Target, an ergosterol biosynthesis protein: MSFLTTLTSYLPQHEGVLPQWLLFISITSLFNTVQCYFTLHFNSQIYNAIPKSNTPPSKSTSQSYPPTTSATPLSSRTFGTWTLITAIVRLQAAYYISNPQIYQLGYATFIVAWLHFMGEWLVFGTAKMGKGLAGPAAVSTGTLIWMWMQWGFYVK

Starting design, a 63-residue minibinder: SPSPEEEDDAEARGRRIDAAMMARFMKFFYEYYNVDDGDDDGEAMLATFILAFEDVAEVVAAN

Structure prediction before any mutation:
Amino acid sequence: MSFLTTLTSYLPQHEGVLPQWLLFISITSLFNTVQCYFTLHFNSQIYNAIPKSNTPPSKSTSQSYPPTTSATPLSSRTFGTWTLITAIVRLQAAYYISNPQIYQLGYATFIVAWLHFMGEWLVFGTAKMGKGLAGPAAVSTGTLIWMWMQWGFYVK
Amino acid sequence: SPSPEEEDDAEARGRRIDAAMMARFMKFFYEYYNVDDGDDDGEAMLATFILAFEDVAEVVAAN
């Protein structure tokens, strides 16, 4: 089948599933970057809490909109820019997975993501662990475990 | 008696780890897409996902 054969030739050619996973993450992150520039929707699902010190009691007469999210249009674009940078690194890791420096750099991006999401959940109170945060938290945690276990398999 | 090379066993182990990790992610996202955006079940989903990795490590380590 010419179409499928052509499509698969663009995939990372290293044997194993982890490079394909990293490619998938990087591609979805590129779409998310664009989304973060054009809508607040996805960030508002992640940063779905207001820190207790800033939460209005029940209704705020000083606000134009009752906020349900700590996200702003500027913070969403900044998140998208961060996401783009990590997508680029993870894309390189997908295609150069046997290179120890690139593997470590890709791994570091998941450490940073994990620290950020855990911090916003457990320290800063801008994110409760709902569906919006559970996805990123699972991806960062699971990929950290996966890359930790598979260093010896991929890096020679 | 074991005749396969140590390199072949390590290759098989690496492929098993890849498959196990992907399976755990697939299970997580199957449940994830069945949950409403405003649902507070995220903690439970994450906890179930994290505990699944302990199981993966034991299965792989056993063989």
């Amino acid at each position: 089948m010419s179409f499928l054969t052509t499509l698969t030739s663009y995939l990372p050619q290293h044997e194993g599933v982890l490079p394909q996973w990293l490619l998938f993450i990087s591609i979805t992150s590129l779409f998310n970057t664009v989304q973060c520039y054009f809508t607040l929707h996805f960030n508002s699902q992640i940063y779905n809490a207001i820190p207790k010190s800033n939460t209005p009691p029940s209704k705020s007469t000083s606000q134009s909109y009752p906020p349900t999210t700590s996200a702003t249009p500027l913070s969403s674009r900044t998140f998208g820019t961060w996401t783009l940078i990590t997508a680029i690194v993870r894309l390189q890791a997908a295609y150069y997975i046997s290179n120890p420096q690139i593997y470590q750099l890709g791994y570091a991006t998941f450490i940073v993501a994990w620290l950020h999401f855990m911090g916003e959940w457990l320290v800063f109170g801008t994110a409760k662990m709902g569906k919006g945060l559970a996805g990123p938290a699972a991806v960062s945690t699971g990929t950290l475990i996966w890359m930790w276990m598979q260093w010896g398999f991929y890096v020679k | 008696s074991p005749s396969p090379e140590e390199e072949d066993d390590a290759e098989a182990r690496g492929r098993r780890i890849d498959a196990a990790m992907m399976a755990r992610f697939m299970k997580f996202f199957y449940e994830y897409y069945n949950v409403d955006d405003g649902d507070d079940d995220g903690e439970a989903m994450l906890a179930t996902f994290i505990l699944a990795f302990e199981d993966v490590a034991e299965v792989v380590a056993a063989n």

The site was mostly helical and hydrophobic. Small target residues, including A134, G135, A138 and G142, formed a shallow surface bordered by W21, W121, M129 and I145. Toward one end, target W146, Q150, Y154 and the backbone of V17 offered hydrogen bonds, and toward the other lay the positive charge of target K131. The binder covered this site with two helices and their connecting loop.

All structures and effects on binding here were computed, and none was measured. Each mutant was made from the current lead, meaning the best design up to that point, which at first was the starting design. Swaps always refer to binder residues.

## Mutant 1: E43->L

With E43->L, the binder was predicted to hold the target about as tightly as the current lead. In the second helix, binder E43 had rested against target W121 and M129 and shared a backbone hydrogen bond with M129. Leucine preserved all of this, suggesting that the charge contributed little. The swap was not kept.

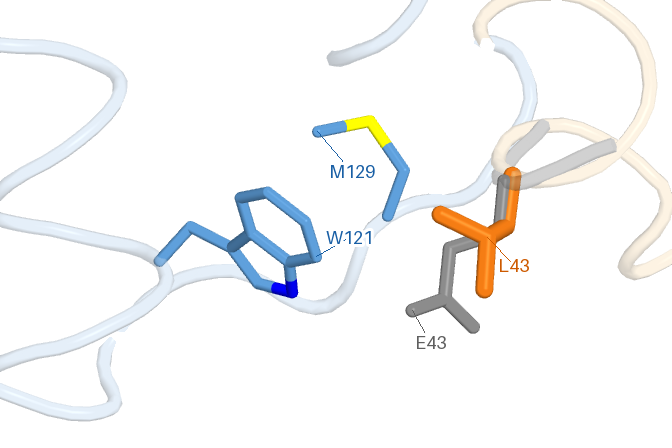
E43->L beside target W121 and M129, with the old side chain in gray, the new one in orange and target residues in blue. The close-ups each come from a single predicted structure, whose polar contacts are dashed; only those that persist from model to model count as bonds in the text.

## Mutant 2: F28->V

After F28->V, the computed affinity stayed about where it was. The ring of binder F28, in the first helix, had covered target A134, G135 and A138, whereas valine only grazed A138. New contacts nearby, including binder F29 against target W21 and F24, may have offset the loss. The current lead stood.

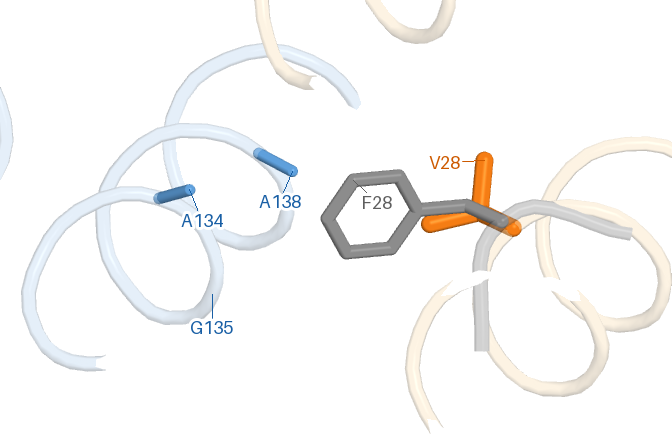
F28->V with target A134, G135 and A138.

## Mutant 3: D18->F/Y32->W

Predicted binding went down sharply for D18->F/Y32->W. In the first helix, binder D18 had hydrogen-bonded to target W146, Q150, Y154 and the V17 backbone, and binder Y32 had done so with target K131. The mutant could not be placed reliably on the target. Phenylalanine cannot replace aspartate's hydrogen bonds, a plausible cause, but the pair did not separate the effects of its swaps. Both were dropped.

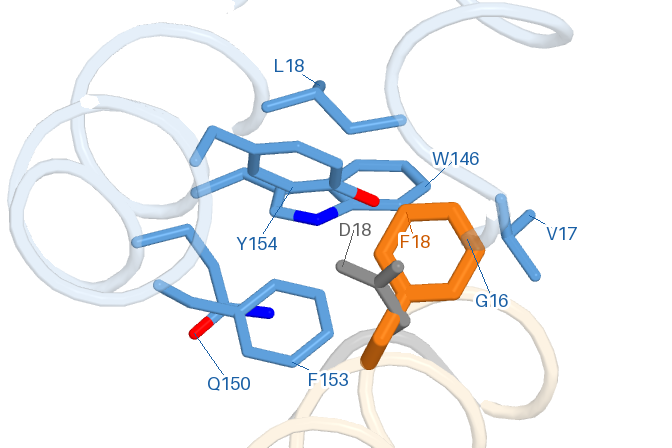
D18->F laid onto the current lead's pose, near target V17, W146, Q150 and Y154.

## Mutant 4: F53->L

The F53->L mutant was predicted to be the stronger binder and became the current lead. Binder F53, in the second helix, had touched target G142 and I145, while leucine touched only I145. Binder M21 meanwhile moved from target I145 to G142. A smaller, non-aromatic side chain may have let the helices settle better on this shallow surface, although the contacts alone did not establish why.

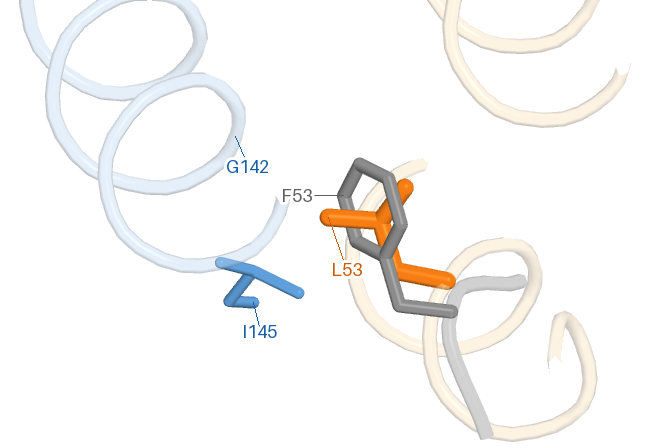
F53->L with target G142 and I145.

## Mutant 5: D18->I/Y32->W

Carrying D18->I/Y32->W, the binder was expected to hold the target far more loosely. No dependable pose emerged to show what replaced the hydrogen bonds of binder D18 around target Q150, or of binder Y32 at target K131. Isoleucine is smaller than phenylalanine but equally nonpolar, so lost polarity was again a candidate, with the tryptophan still confounding it. Neither swap was kept.

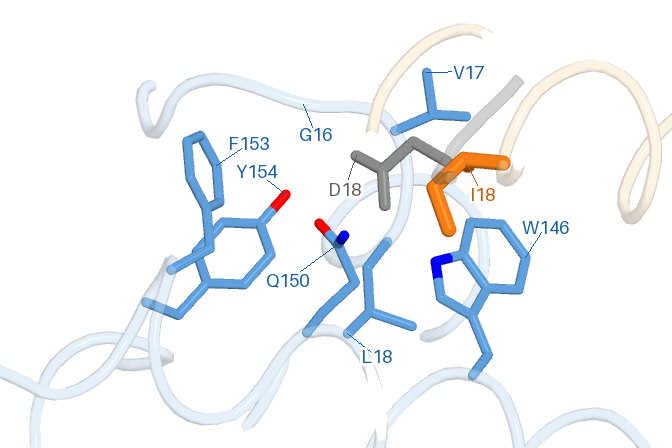
D18->I among target V17, L18, W146, Q150 and Y154.

## Mutant 6: I17->V

With I17->V, the modelled affinity remained roughly level. Binder I17, in the first helix, had leaned on target M149 and Q150, and valine reached the same residues. The extra carbon of isoleucine appeared dispensable. The current lead retained I17.

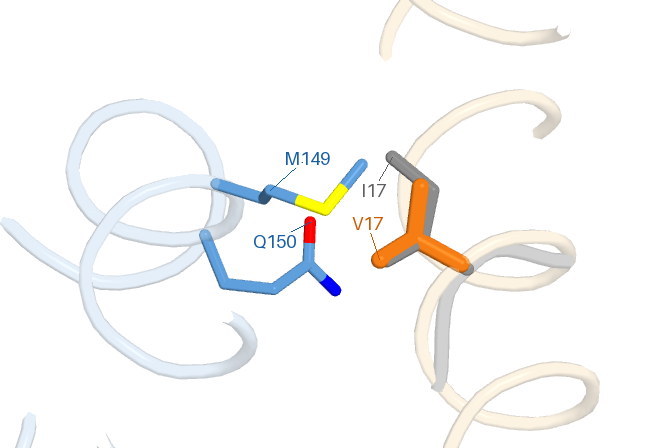
I17->V against target M149 and Q150.

## Mutant 7: F25->D/L53->M

For F25->D/L53->M, predicted binding stayed about the same. Binder F25 had spanned target W21, V139, G142 and W146, and aspartate retained only W21. Binder position 53 left target I145 for A138 and T141 as the pose shifted. Binder M45 also met target M129 and G130, while binder E43 lost its hold on M129. The repacking may have compensated for the missing ring, so the tie did not show that aspartate alone was harmless. The pair was set aside.

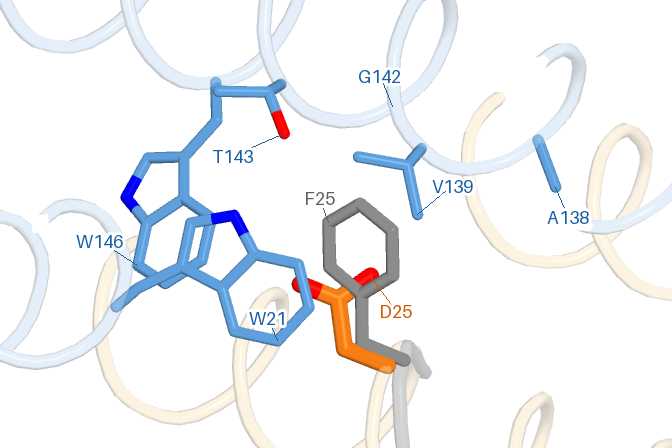
F25->D with target W21, V139, G142 and W146.

## Mutant 8: I50->L

Built from the current lead, the I50->L mutant was computed to bind neither clearly more strongly nor more weakly. Either side chain at this second-helix position lay against target T141, which seemed indifferent to where the chain branched. The swap was not carried forward.

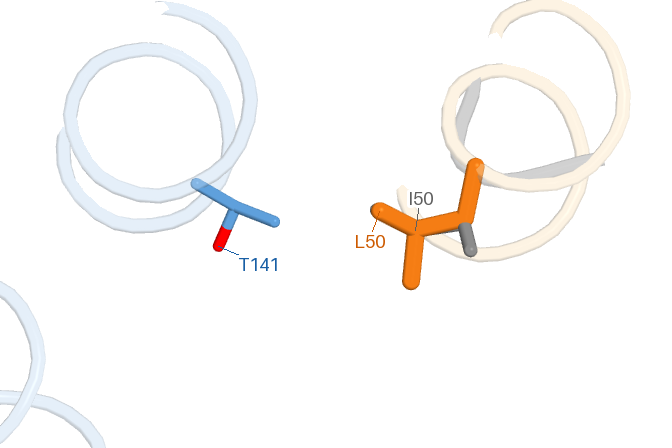
I50->L next to target T141.

## Mutant 9: R15->I

The binder with R15->I was predicted to bind much like the current lead. Binder R15, in the first helix, had only brushed target F153, and isoleucine lay against target E15 instead. A nonpolar contact with a charged residue probably offered little. R15 stayed.

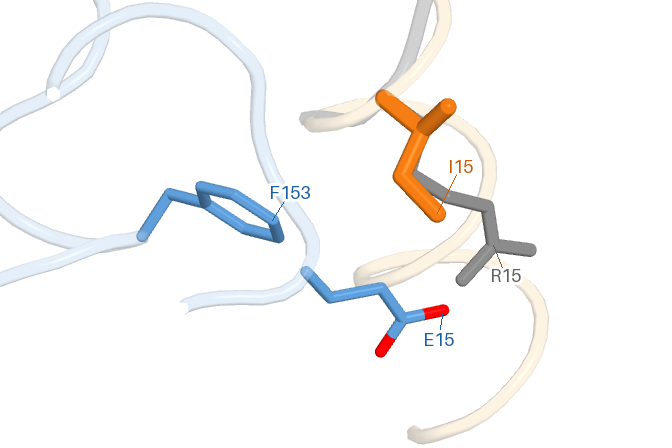
R15->I near target E15 and F153.

## Mutant 10: D18->I/F29->Y

With D18->I/F29->Y, the computed affinity fell steeply. Binder D18 had engaged the polar groups around target Q150, and binder F29 had touched target V139, but the mutant's placement was too uncertain to read. Because binder Y32 was intact this time, suspicion narrowed to position 18, altered in every large loss so far. Both swaps were discarded.

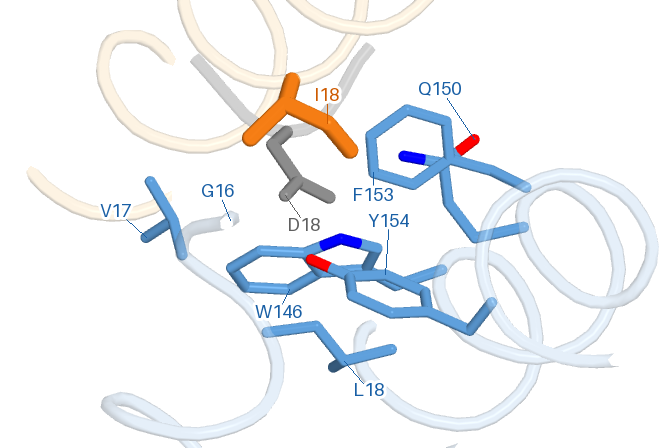
D18->I overlaid on the current lead's pose, with target V17, W146, Q150 and Y154.

## Mutant 11: D18->L

Modelled binding went far down with D18->L alone. The mutant had no trustworthy pose, and this time a single swap was responsible. Leucine resembles aspartate in shape, yet its side chain cannot accept hydrogen bonds from target W146, Q150, Y154 or the V17 backbone. The carboxylate of binder D18 therefore appeared to anchor the first helix, and it remained in the current lead.

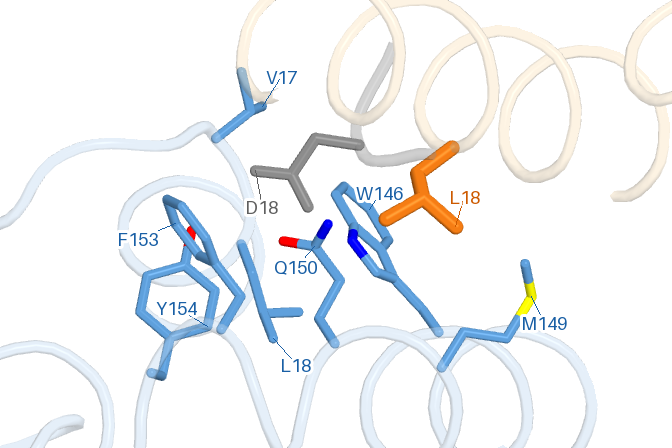
D18->L with target V17, W146, M149, Q150 and Y154.

## Mutant 12: D18->L/V35->Y

The D18->L/V35->Y mutant was predicted to be much the weaker binder. Binder V35, in the loop, had hydrogen-bonded through its backbone to target K131, and the tyrosine's contacts could not be assigned in the uncertain pose. Losing binder D18 was enough to account for the result, and tyrosine brought no rescue. Neither swap went forward.

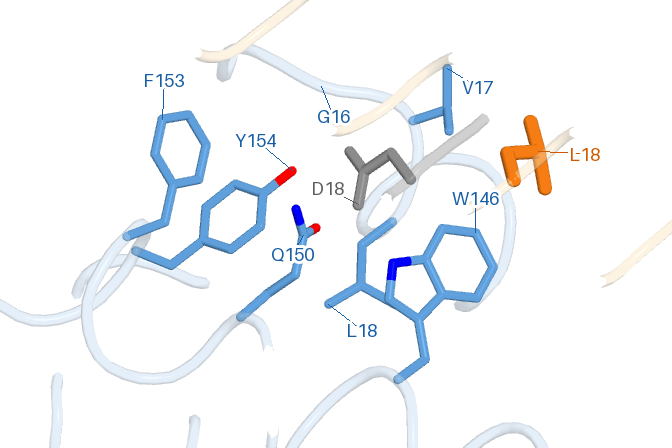
D18->L beside target V17, L18, W146, Q150 and Y154.

## Mutant 13: L51->E/A52->F

Given L51->E/A52->F, the binder was predicted to hold the target more tightly. Neither second-helix position had made steady contact before. Binder E51 still made none, but binder F52 now lay on target A138 and G142, whose small size leaves room for a ring. Binder M45 gained target M129 and G130, binder E43 released M129, and binder Y32 moved from target G135 to A134.

The added ring was the likelier cause, though neither swap was tested alone. Both joined F53->L in the current lead.

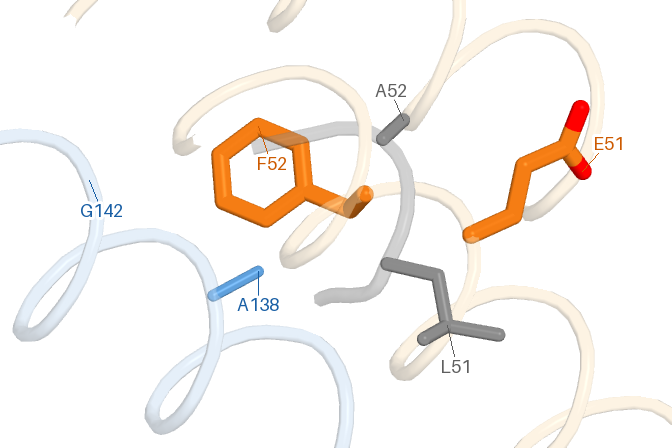
L51->E/A52->F with target A138 and G142, the old binder laid onto the new pose.

## Mutant 14: D18->L/D41->E

With D18->L/D41->E, the expected affinity dropped a long way. Binder L18 sat against target V17, W146, Q150 and F153 but made none of aspartate's hydrogen bonds, which in the current lead also reached the backbone of target L18. Binder E41 gained a hydrogen bond to the backbone of target K131, a residue that D41 had scarcely reached. Neither this bond nor the leucine's packing seemed to replace the polar anchor, and the pair was dropped.

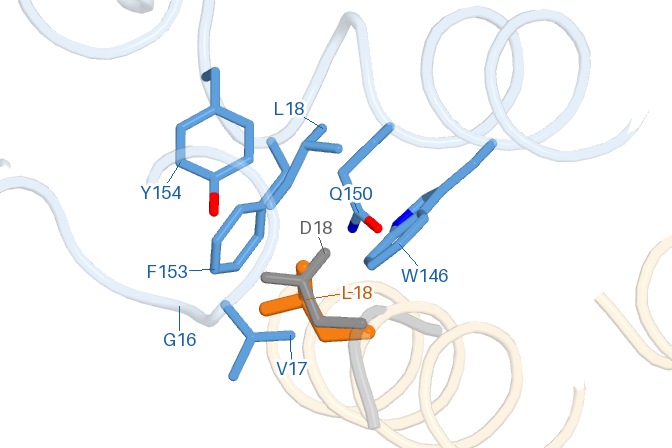
D18->L surrounded by target V17, L18, W146, Q150, F153 and Y154.

## Mutant 15: M22->L/M45->A

Computed binding more or less stayed put with M22->L/M45->A. Binder position 22 kept target V17 but lost W21 and W146. Binder position 45, formerly against target M129, G130, K131 and A134, kept only G130. The contacts did not explain why so much packing could go at so little cost. The current lead kept both methionines.

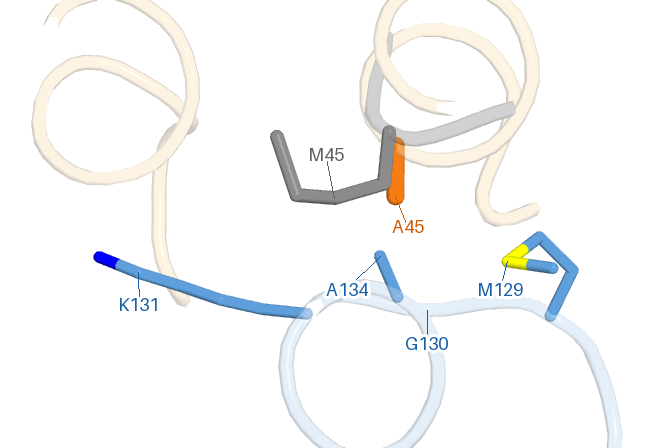
M45->A with target M129, G130, K131 and A134.

## Mutant 16: F29->Y

The F29->Y mutant was modelled as about equal in strength to the current lead. Binder F29 had rested on target V139, while tyrosine only skimmed W21 and V139, and binder V60 gained target W148. This tolerance suggested that D18->I had driven the loss in mutant 10. The swap was not adopted.

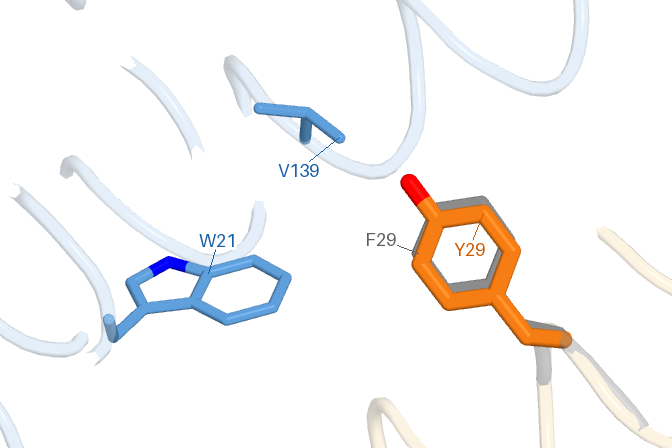
F29->Y near target W21 and V139.

## Mutant 17: F25->L/D36->E

Bearing F25->L/D36->E, the binder was predicted to bind about as well as the current lead. Binder L25 kept target W21 and W146 but gave up the ring's reach to A138, V139 and G142. Binder position 36, in the loop, had no stable contact either way. As in mutant 7, the F25 ring seemed less important than its broad footprint implied. Neither swap was retained.

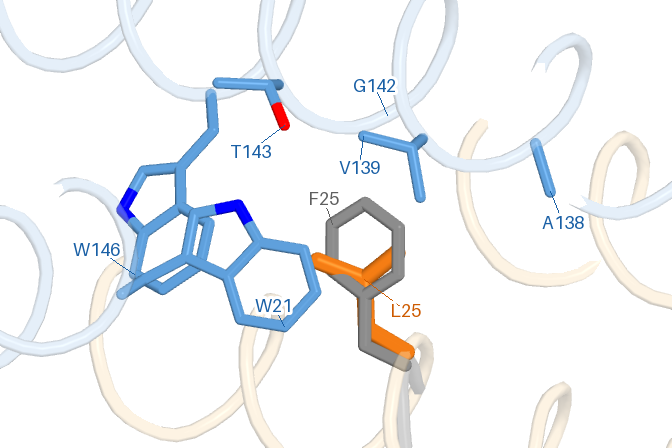
F25->L with target W21, A138, V139, G142 and W146.

## Mutant 18: G14->A/Y33->F

With G14->A/Y33->F, the predicted affinity hardly moved. Binder A14 preserved glycine's backbone hydrogen bond to target Q150 and added a contact with target F153, which binder E11 lost, perhaps an even trade. Binder position 33 stayed at the fringe of target K131 with or without its hydroxyl. The current lead was unchanged.

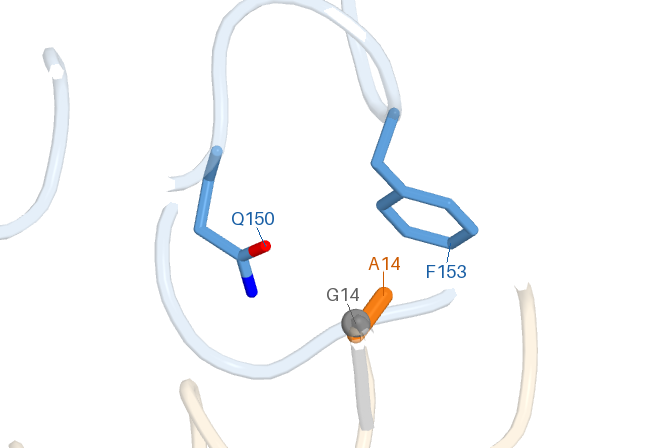
G14->A beside target Q150 and F153.

## The best design and what the target favored

Mutant 13 was the best overall, carrying L51->E/A52->F/F53->L. It was predicted to bind far better than the starting design, and its interface was modelled with confidence.

Final sequence: SPSPEEEDDAEARGRRIDAAMMARFMKFFYEYYNVDDGDDDGEAMLATFIEFLEDVAEVVAAN

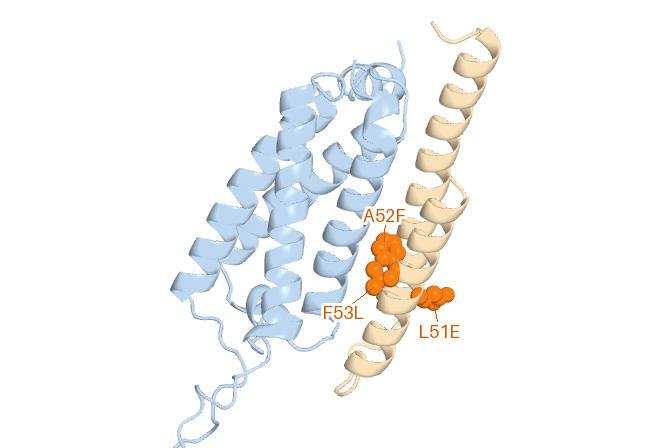
The final complex, with the target in pale blue, the binder in pale orange and the side chains of L51->E/A52->F/F53->L as orange spheres.

Above all, the predictions favored aspartate at binder position 18, hydrogen-bonded to target W146, Q150, Y154 and the backbone of V17 and L18. Hydrophobic replacements there were the swaps to avoid, since every mutant carrying one fared far worse. Other polar residues were not tried.

In the binder's second helix, the predictions preferred leucine over phenylalanine at 53, which ended up against target T141. They also favored phenylalanine at 52, over target A138 and G142, when paired with glutamate at 51. Binder Y32, V35 and D37 held target K131 through hydrogen bonds and a salt bridge, although no swap isolated their worth.

The surrounding packing was more forgiving. Binder positions 17, 22, 25, 28, 45 and 50 accepted other nonpolar side chains, often smaller ones, with little predicted change. Overall, the predictions favored a binder with a carboxylate anchor in its first helix and hydrophobic side chains fitted to the target's shallow alanine- and glycine-rich surface.